# Side chains at the surface of FliS

The surface covered here is a mostly helical face of FliS, a flagellar secretion chaperone from Xanthomonadaceae, where hydrophobic side chains lie among polar and charged ones. The design set against it is a 76-residue minibinder. Every structure and outcome below is a computer prediction, with no lab measurement behind it.

Target sequence, possibly one domain of the protein: MTNRTKGTPIPVCEPDPHAQVALLLQGAVHRGHIAGRALQSKDAKGCARAVMSALRIIDTLHAALDPRAGEIANRLQYLYSYVALRMLEGHGSSDPVPIAEATQLLAEIASGWAAIPLEQRAGPAIAA

Starting binder: DEDEERIRRVAREEDVSPDSEDYEAGARKYLGLVRELGLSPEEAEDALREMLDRRRRLRDGTYSFADALRDLAREP

In silico complex, binder last:
């Protein structure tokens, strides 16, 4: 599947690993926004679906962290746990404020991830 | 209490510590989400088992971020 010929870009059907994480983070942010809007519209089921979907993404990202990658990985583990609890709190209390807080934190993580210089994210792995 | 016991039972069956940071903090509210979606207690247990199974498969390499993106794309 990922067999590349010399000089050929990464296959179109599977984003590179950095892009995969960026897309997952953006997906979680999007679901946080959906959940907040659902509460404002008094759509409890829509909020529950969006929160559950966001929590699945967050759980995947959280479980994939390597604690040996240093203090940043440990801080991200804490942040993912906090985000999950705030989304659960917002749904449980029918309060969009904790969900907005969680969504903003995810957006900040996503922004930091996207800002990582190319040479640090996918350097030799894509050297055709 | 019944819901919390179901979660603890699933944790034991999957060899996961029920005292993990995420377990106690979110267990009851997670079940509130499941009830809002109309899932039965059995469906809630299946969802929790699915989550724990995904964690295991992520660790052993049989589940990837690409798989997670495909799952996300299939959501309504």
């Amino acid at each position: 599947m990922t067999n590349r010929t010399k000089g050929t870009p990464i296959p179109v059907c599977e984003p590179d690993p950095h892009a995969q994480v960026a897309l997952l983070l953006q997906g979680a942010v999007h679901r946080g926004h959906i959940a907040g809007r659902a509460l404002q519209s008094k759509d409890a089921k829509g909020c529950a679906r969006a929160v559950m979907s966001a929590l699945r993404i967050i759980d995947t990202l959280h479980a994939a962290l390597d604690p040996r990658a240093g203090e940043i990985a440990n801080r991200l583990q804490y942040l993912y746990s906090y985000v999950a609890l705030r989304m659960l709190e917002g749904h449980g209390s029918s309060d969009p404020v904790p969900i907005a807080e969680a969504t903003q934190l995810l957006a900040e993580i996503a922004s930091g991830w996207a800002a990582i210089p190319l040479e640090q994210r996918a350097g030799p792995a894509i050297a055709a | 209490d019944e819901d919390e016991e179901r979660i603890r039972r699933v944790a034991r069956e999957e060899d996961v510590s029920p005292d993990s940071e995420d377990y106690e903090a979110g267990a009851r509210k997670y079940l509130g989400l499941v009830r809002e979606l109309g899932l039965s207690p059995e469906e809630a247990e299946d969802a929790l088992r699915e989550m724990l199974d995904r964690r295991r498969r992520l660790r052993d390499g049989t589940y990837s971020f690409a798989d997670a993106l495909r799952d996300l794309a299939r959501e309504p």

Each candidate is made from the best design so far and compared with it. Swaps are always in the binder, and the residues they touch belong to FliS.

## The tail and helices 2 and 4

What does E75S do? In the binder's tail, E75 forms salt bridges with FliS R31 and R56 and a hydrogen bond with S53.

Result: Predicted binding is weaker. Serine has only a backbone hydrogen bond to FliS R31, and binder L33 loses some packing. A short, neutral side chain probably cannot replace an acid between arginines.

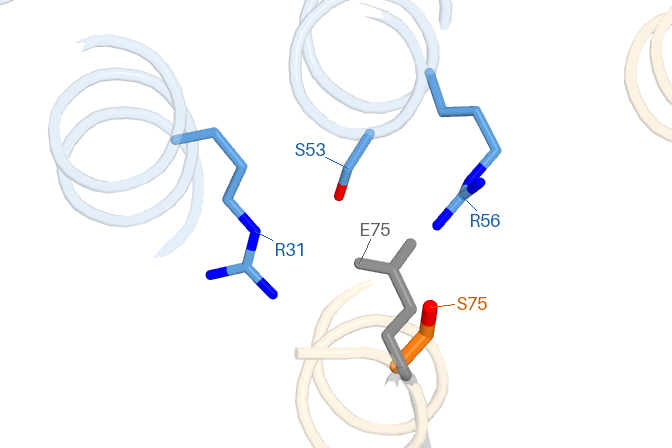
E75S near FliS R31, S53 and R56, with the old side chain gray, the new one orange and target residues blue. Dashes in these pictures mark polar contacts in a single prediction; only those that persist from model to model count as bonds in the text.

How does V34Y fare? V34, on helix 2, only grazes FliS M52.

Result: Computed binding goes up, and this candidate becomes the best design so far. The tyrosine rests on FliS M52 and the pose shifts: binder Y30 gains contact with FliS D59, and binder L37 with FliS V51 and L88, while binder K29 and L33 lose contacts. Either the ring or the new seating could explain the gain.

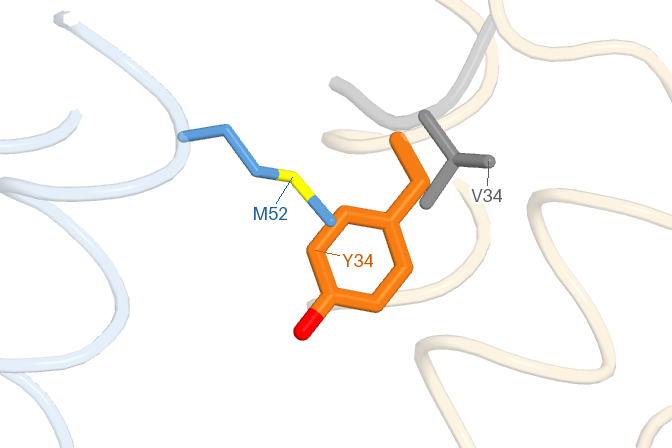
V34Y beside FliS M52, with the old binder laid onto the new pose.

What follows from E36L with L72A? E36, on helix 2, brushes FliS L88 and H91, while L72, on helix 4, lies against R31 and I57.

Result: Predicted binding is weaker. Binder L36 only skims FliS H91, and A72 has just a backbone hydrogen bond to FliS R31. Lost packing at 72 is a plausible cause, but this pair cannot separate the swaps.

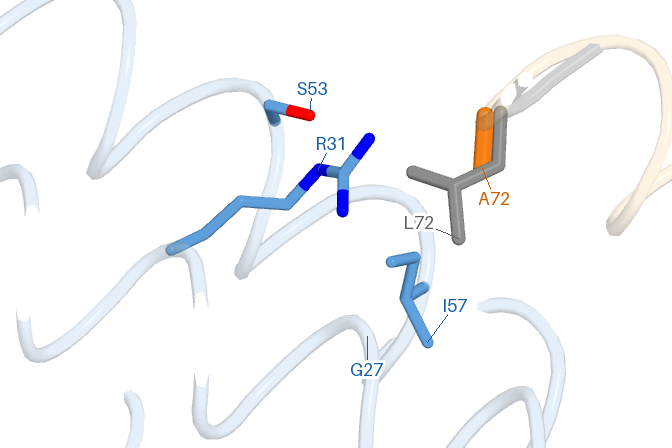
L72A among FliS G27, R31, S53 and I57.

And L72A alone? It changes the same leucine, which covers FliS R31 and I57.

Result: Again computed binding goes down. The backbone bond to FliS R31 appears, but the side-chain packing goes, and binder A66 leaves FliS E14. Alanine seems too small to fill this spot.

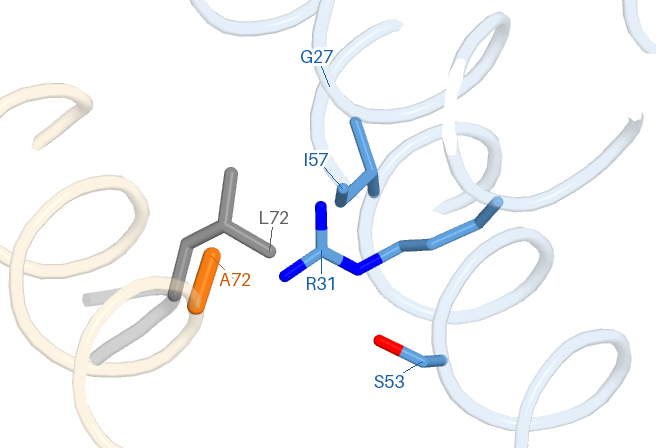
L72A on its own, near FliS G27, R31, S53 and I57.

## Helix 3 and its neighbors

What happens with E50D and L58R? On helix 3, E50 lightly touches FliS R56 and L58 leans on T60.

Result: Predicted binding is much weaker. Binder D50 has no lasting contact, yet R58 gains a salt bridge to FliS D59, hydrogen bonds to T60 and the D59 backbone, and packing that extends to A63. Meanwhile binder L37 leaves FliS V51 and L88. The new polar contacts may come at the cost of fit elsewhere.

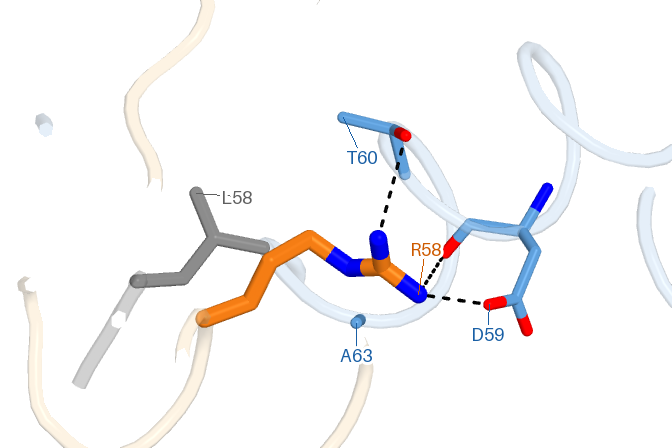
L58R beside FliS D59, T60 and A63.

How do R54I and L58F fare? Binder R54 lies along FliS R56 despite their like charges, forms a salt bridge with D59 and hydrogen-bonds to T60. Binder L58 also rests on FliS T60.

Result: Computed binding drops sharply, and the complex is too uncertain for contacts to be read. Isoleucine cannot make the arginine's polar bonds and phenylalanine may crowd the site, but neither effect is isolated.

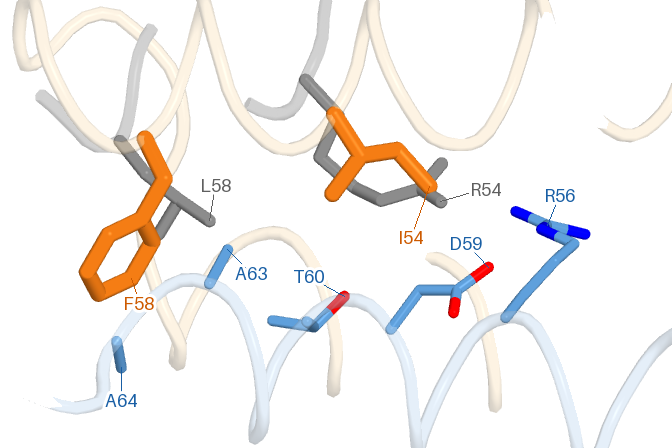
R54I and L58F near FliS R56, D59, T60, A63 and A64.

What about A25E with Y34V? On helix 2, A25 has no consistent target contact, and Y34 sits on FliS M52.

Result: Predicted binding is far weaker. Binder E25 just reaches FliS L85, V34 grazes M52, and the contacts gained by binder Y30 and L37 vanish. Restoring valine undoes the earlier gain. The size of the drop suggests that the glutamate, near a hydrophobic residue, adds a cost of its own.

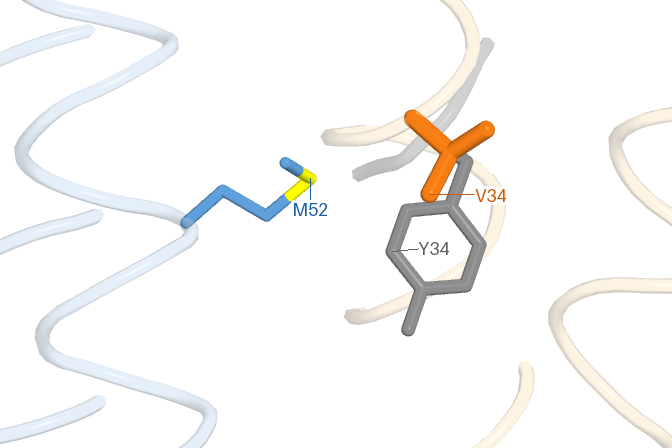
Y34V beside FliS M52, with the old binder laid onto the new pose.

What do M51V and L72Y do together? M51, on helix 3, rests against FliS D59, and L72 covers R31 and I57.

Result: Computed binding goes down a long way. Binder V51 hardly reaches FliS D59. Y72 touches FliS L24, R56 and I57 and forms hydrogen bonds involving R31, R56 and T60, but binder A68 leaves FliS L24 and binder L37 leaves FliS L88. The ring may be too bulky, the valine too short, or both.

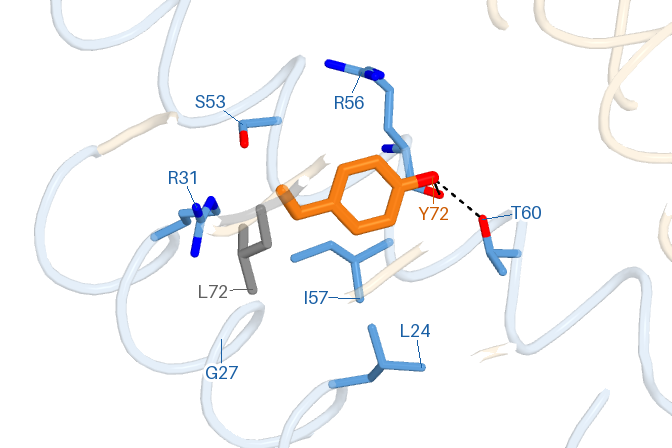
L72Y among FliS L24, G27, R31, S53, R56, I57 and T60.

How does L39F turn out? L39, in the loop after helix 2, lies against FliS M52.

Result: Predicted binding is weaker. Phenylalanine finds no stable contact, and binder Y30 and F65 lose touch with FliS D59 and P124, respectively. The rigid ring probably fits this corner less well than leucine.

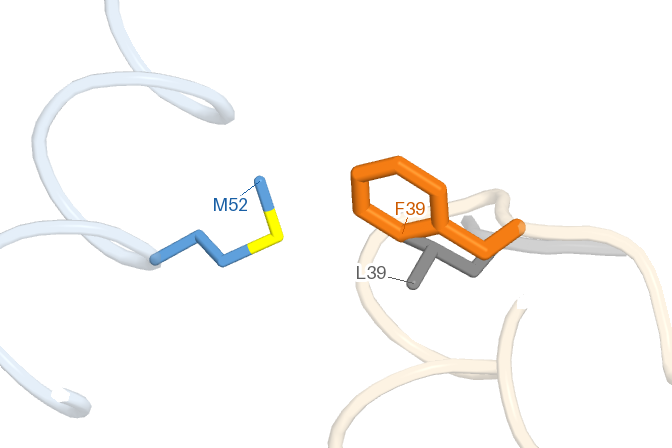
L39F near FliS M52.

What comes of E21F with R55E? E21, on helix 2, brushes FliS Q77. R55, on helix 3, forms a salt bridge with FliS D59 and touches A63.

Result: Computed binding falls steeply. Binder F21 skims FliS S81, E55 loses the salt bridge, and the pose shifts, taking binder L37 off FliS V51, M52 and L88. Repulsion between the new acid and FliS D59 is a likely contributor, though E21F may also matter.

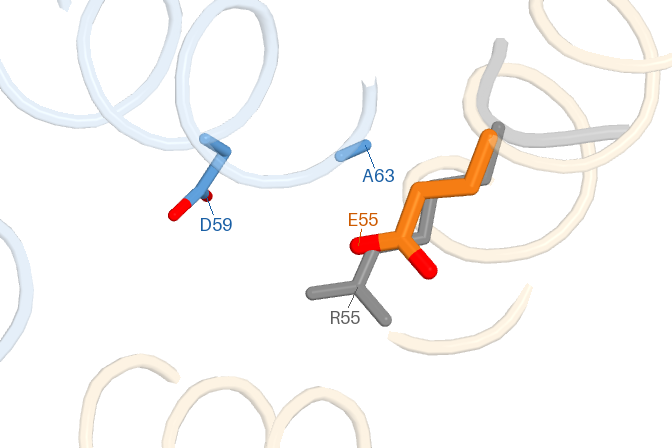
R55E near FliS D59 and A63.

What does E45A do? E45, on helix 3, makes no regular contact with the target.

Result: Predicted binding is weaker. Alanine makes no contact either, and binder Y30 leaves FliS D59. The contacts offer no clear explanation.

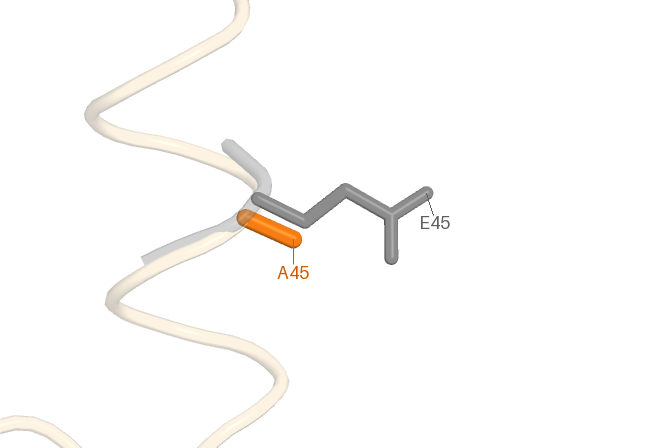
E45A, with no target residue close enough to be drawn.

## Across the helical face

How do Y34V and E36L fare together? Binder Y34 rests on FliS M52, and E36 brushes FliS L88 and H91.

Result: Predicted binding is much stronger, making this the best design so far. Binder V34 has no firm contact, but L36 nestles against FliS L88, E89 and G92, with a backbone hydrogen bond to H91. This candidate differs from the start only by E36L, so that swap accounts for the gain over the start. Leucine probably suits this partly hydrophobic patch better than an acid close to FliS E89. It did not settle there alongside Y34 and A72, so its fit seems to depend on the rest of the binder.

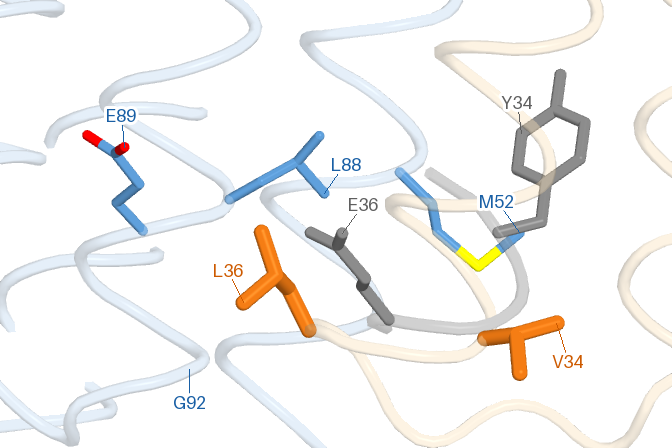
E36L and Y34V near FliS M52, L88, E89 and G92.

What about E50D alone? Binder E50 is in light contact with FliS R56.

Result: Computed binding is about the same, and the swap is not kept. Aspartate retains the charge and the light contact. This points to L58R as the costly half of the earlier pair, although the background now differs.

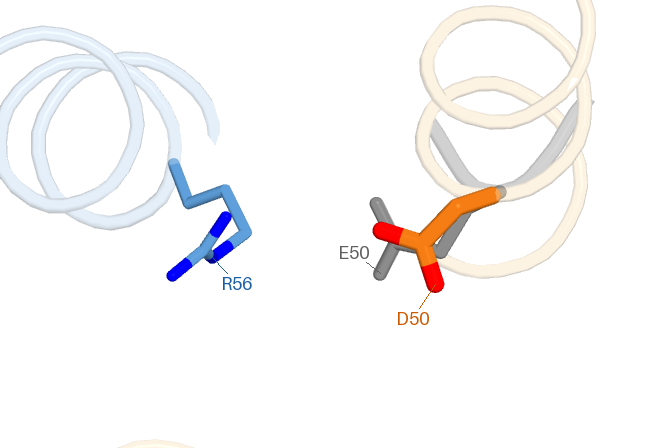
E50D beside FliS R56.

What happens with R54W and A66V? Binder R54 engages FliS R56, D59 and T60, while A66, on helix 4, touches FliS E14.

Result: Predicted binding is far weaker, and no reliable arrangement of the complex emerges. Both candidates that replace R54 end this way, which suggests that its polar bonds matter, but each carries a second swap.

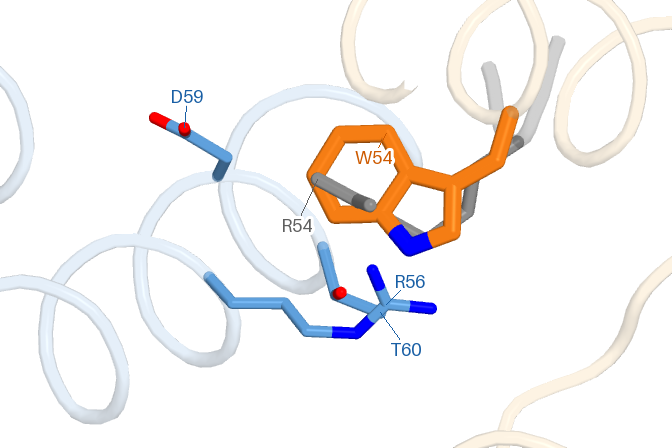
R54W near FliS R56, D59 and T60.

How do M51N and L69Y turn out? Binder M51 lies against FliS D59, and L69, on helix 4, fits against FliS Q20, L23 and L24.

Result: Computed binding goes down markedly. Binder N51 hydrogen-bonds to FliS D59, but Y69 keeps only FliS L23, and binder L36 leaves FliS G92. Both swaps give up packing, which a hydrogen bond apparently cannot offset, and their shares are unknown.

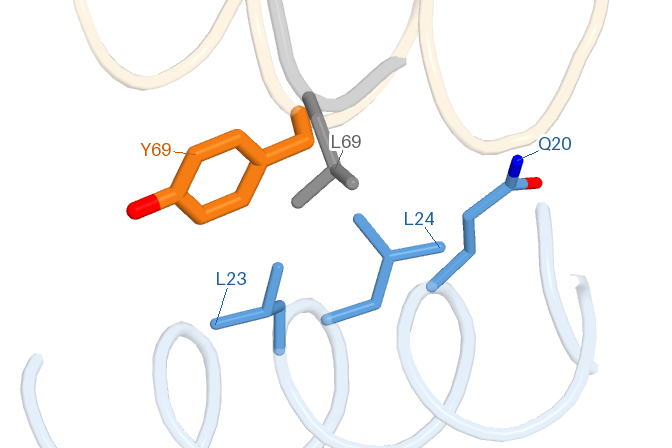
L69Y beside FliS Q20, L23 and L24.

What follows from L37V with E50M? L37, on helix 2, spans FliS A48, V51, M52, L88 and H91, while binder E50 grazes FliS R56.

Result: Predicted binding is essentially unchanged, and neither swap is kept. Binder V37 retains only FliS L88 and H91, M50 has no lasting contact, and L36 loses much of its hold. New contacts may compensate: binder L33 meets FliS M52, binder R59 bonds to the backbone of FliS A63, and binder R70 pairs with FliS E14.

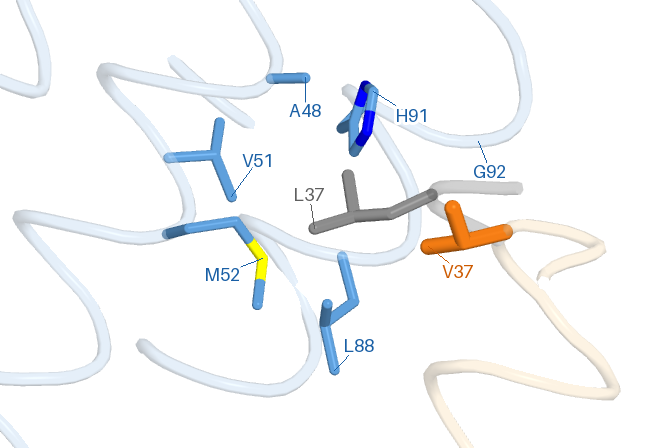
L37V among FliS A48, V51, M52, L88, H91 and G92.

## What FliS wants from a binder

The best design overall comes from Y34V with E36L, leaving E36L as the only change from the start. Its interface is modelled with confidence, and its predicted binding is much stronger than the starting binder's.

Final binder: DEDEERIRRVAREEDVSPDSEDYEAGARKYLGLVRLLGLSPEEAEDALREMLDRRRRLRDGTYSFADALRDLAREP

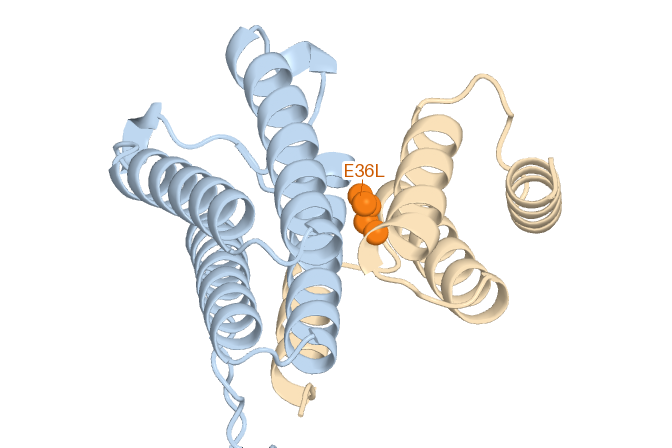
The final complex, with FliS pale blue, the binder pale orange and the side chain that differs from the start as orange spheres.

The predictions favor hydrophobic contact on either side of a polar center. On one side, binder leucines 36, 37 and 39 cover the FliS surface from M52 to L88 and G92, with valine at 34. Valine at 37 is tolerated, at least alongside M50. On the other side, binder F65, L69 and L72 cover the patch around FliS L24 and I57. L72 has direct support from a single swap, whereas F65 is never varied.

In the center, the predictions favor keeping binder R54 and R55 opposite FliS D59, flanked by M51 and L58, though that evidence comes from paired swaps. They also favor an acid at binder position 75, facing FliS R31. Binder position 50 appears permissive.

They disfavor shrinking L72, removing the charge of E75 or E45, and placing phenylalanine at 39. Candidates with aromatic rings at 54, 58, 69 or 72, or an acid at 25 or 55, also fare poorly, each with a second swap. Extra hydrogen bonds and salt bridges do not ensure stronger predicted binding when packing is lost elsewhere.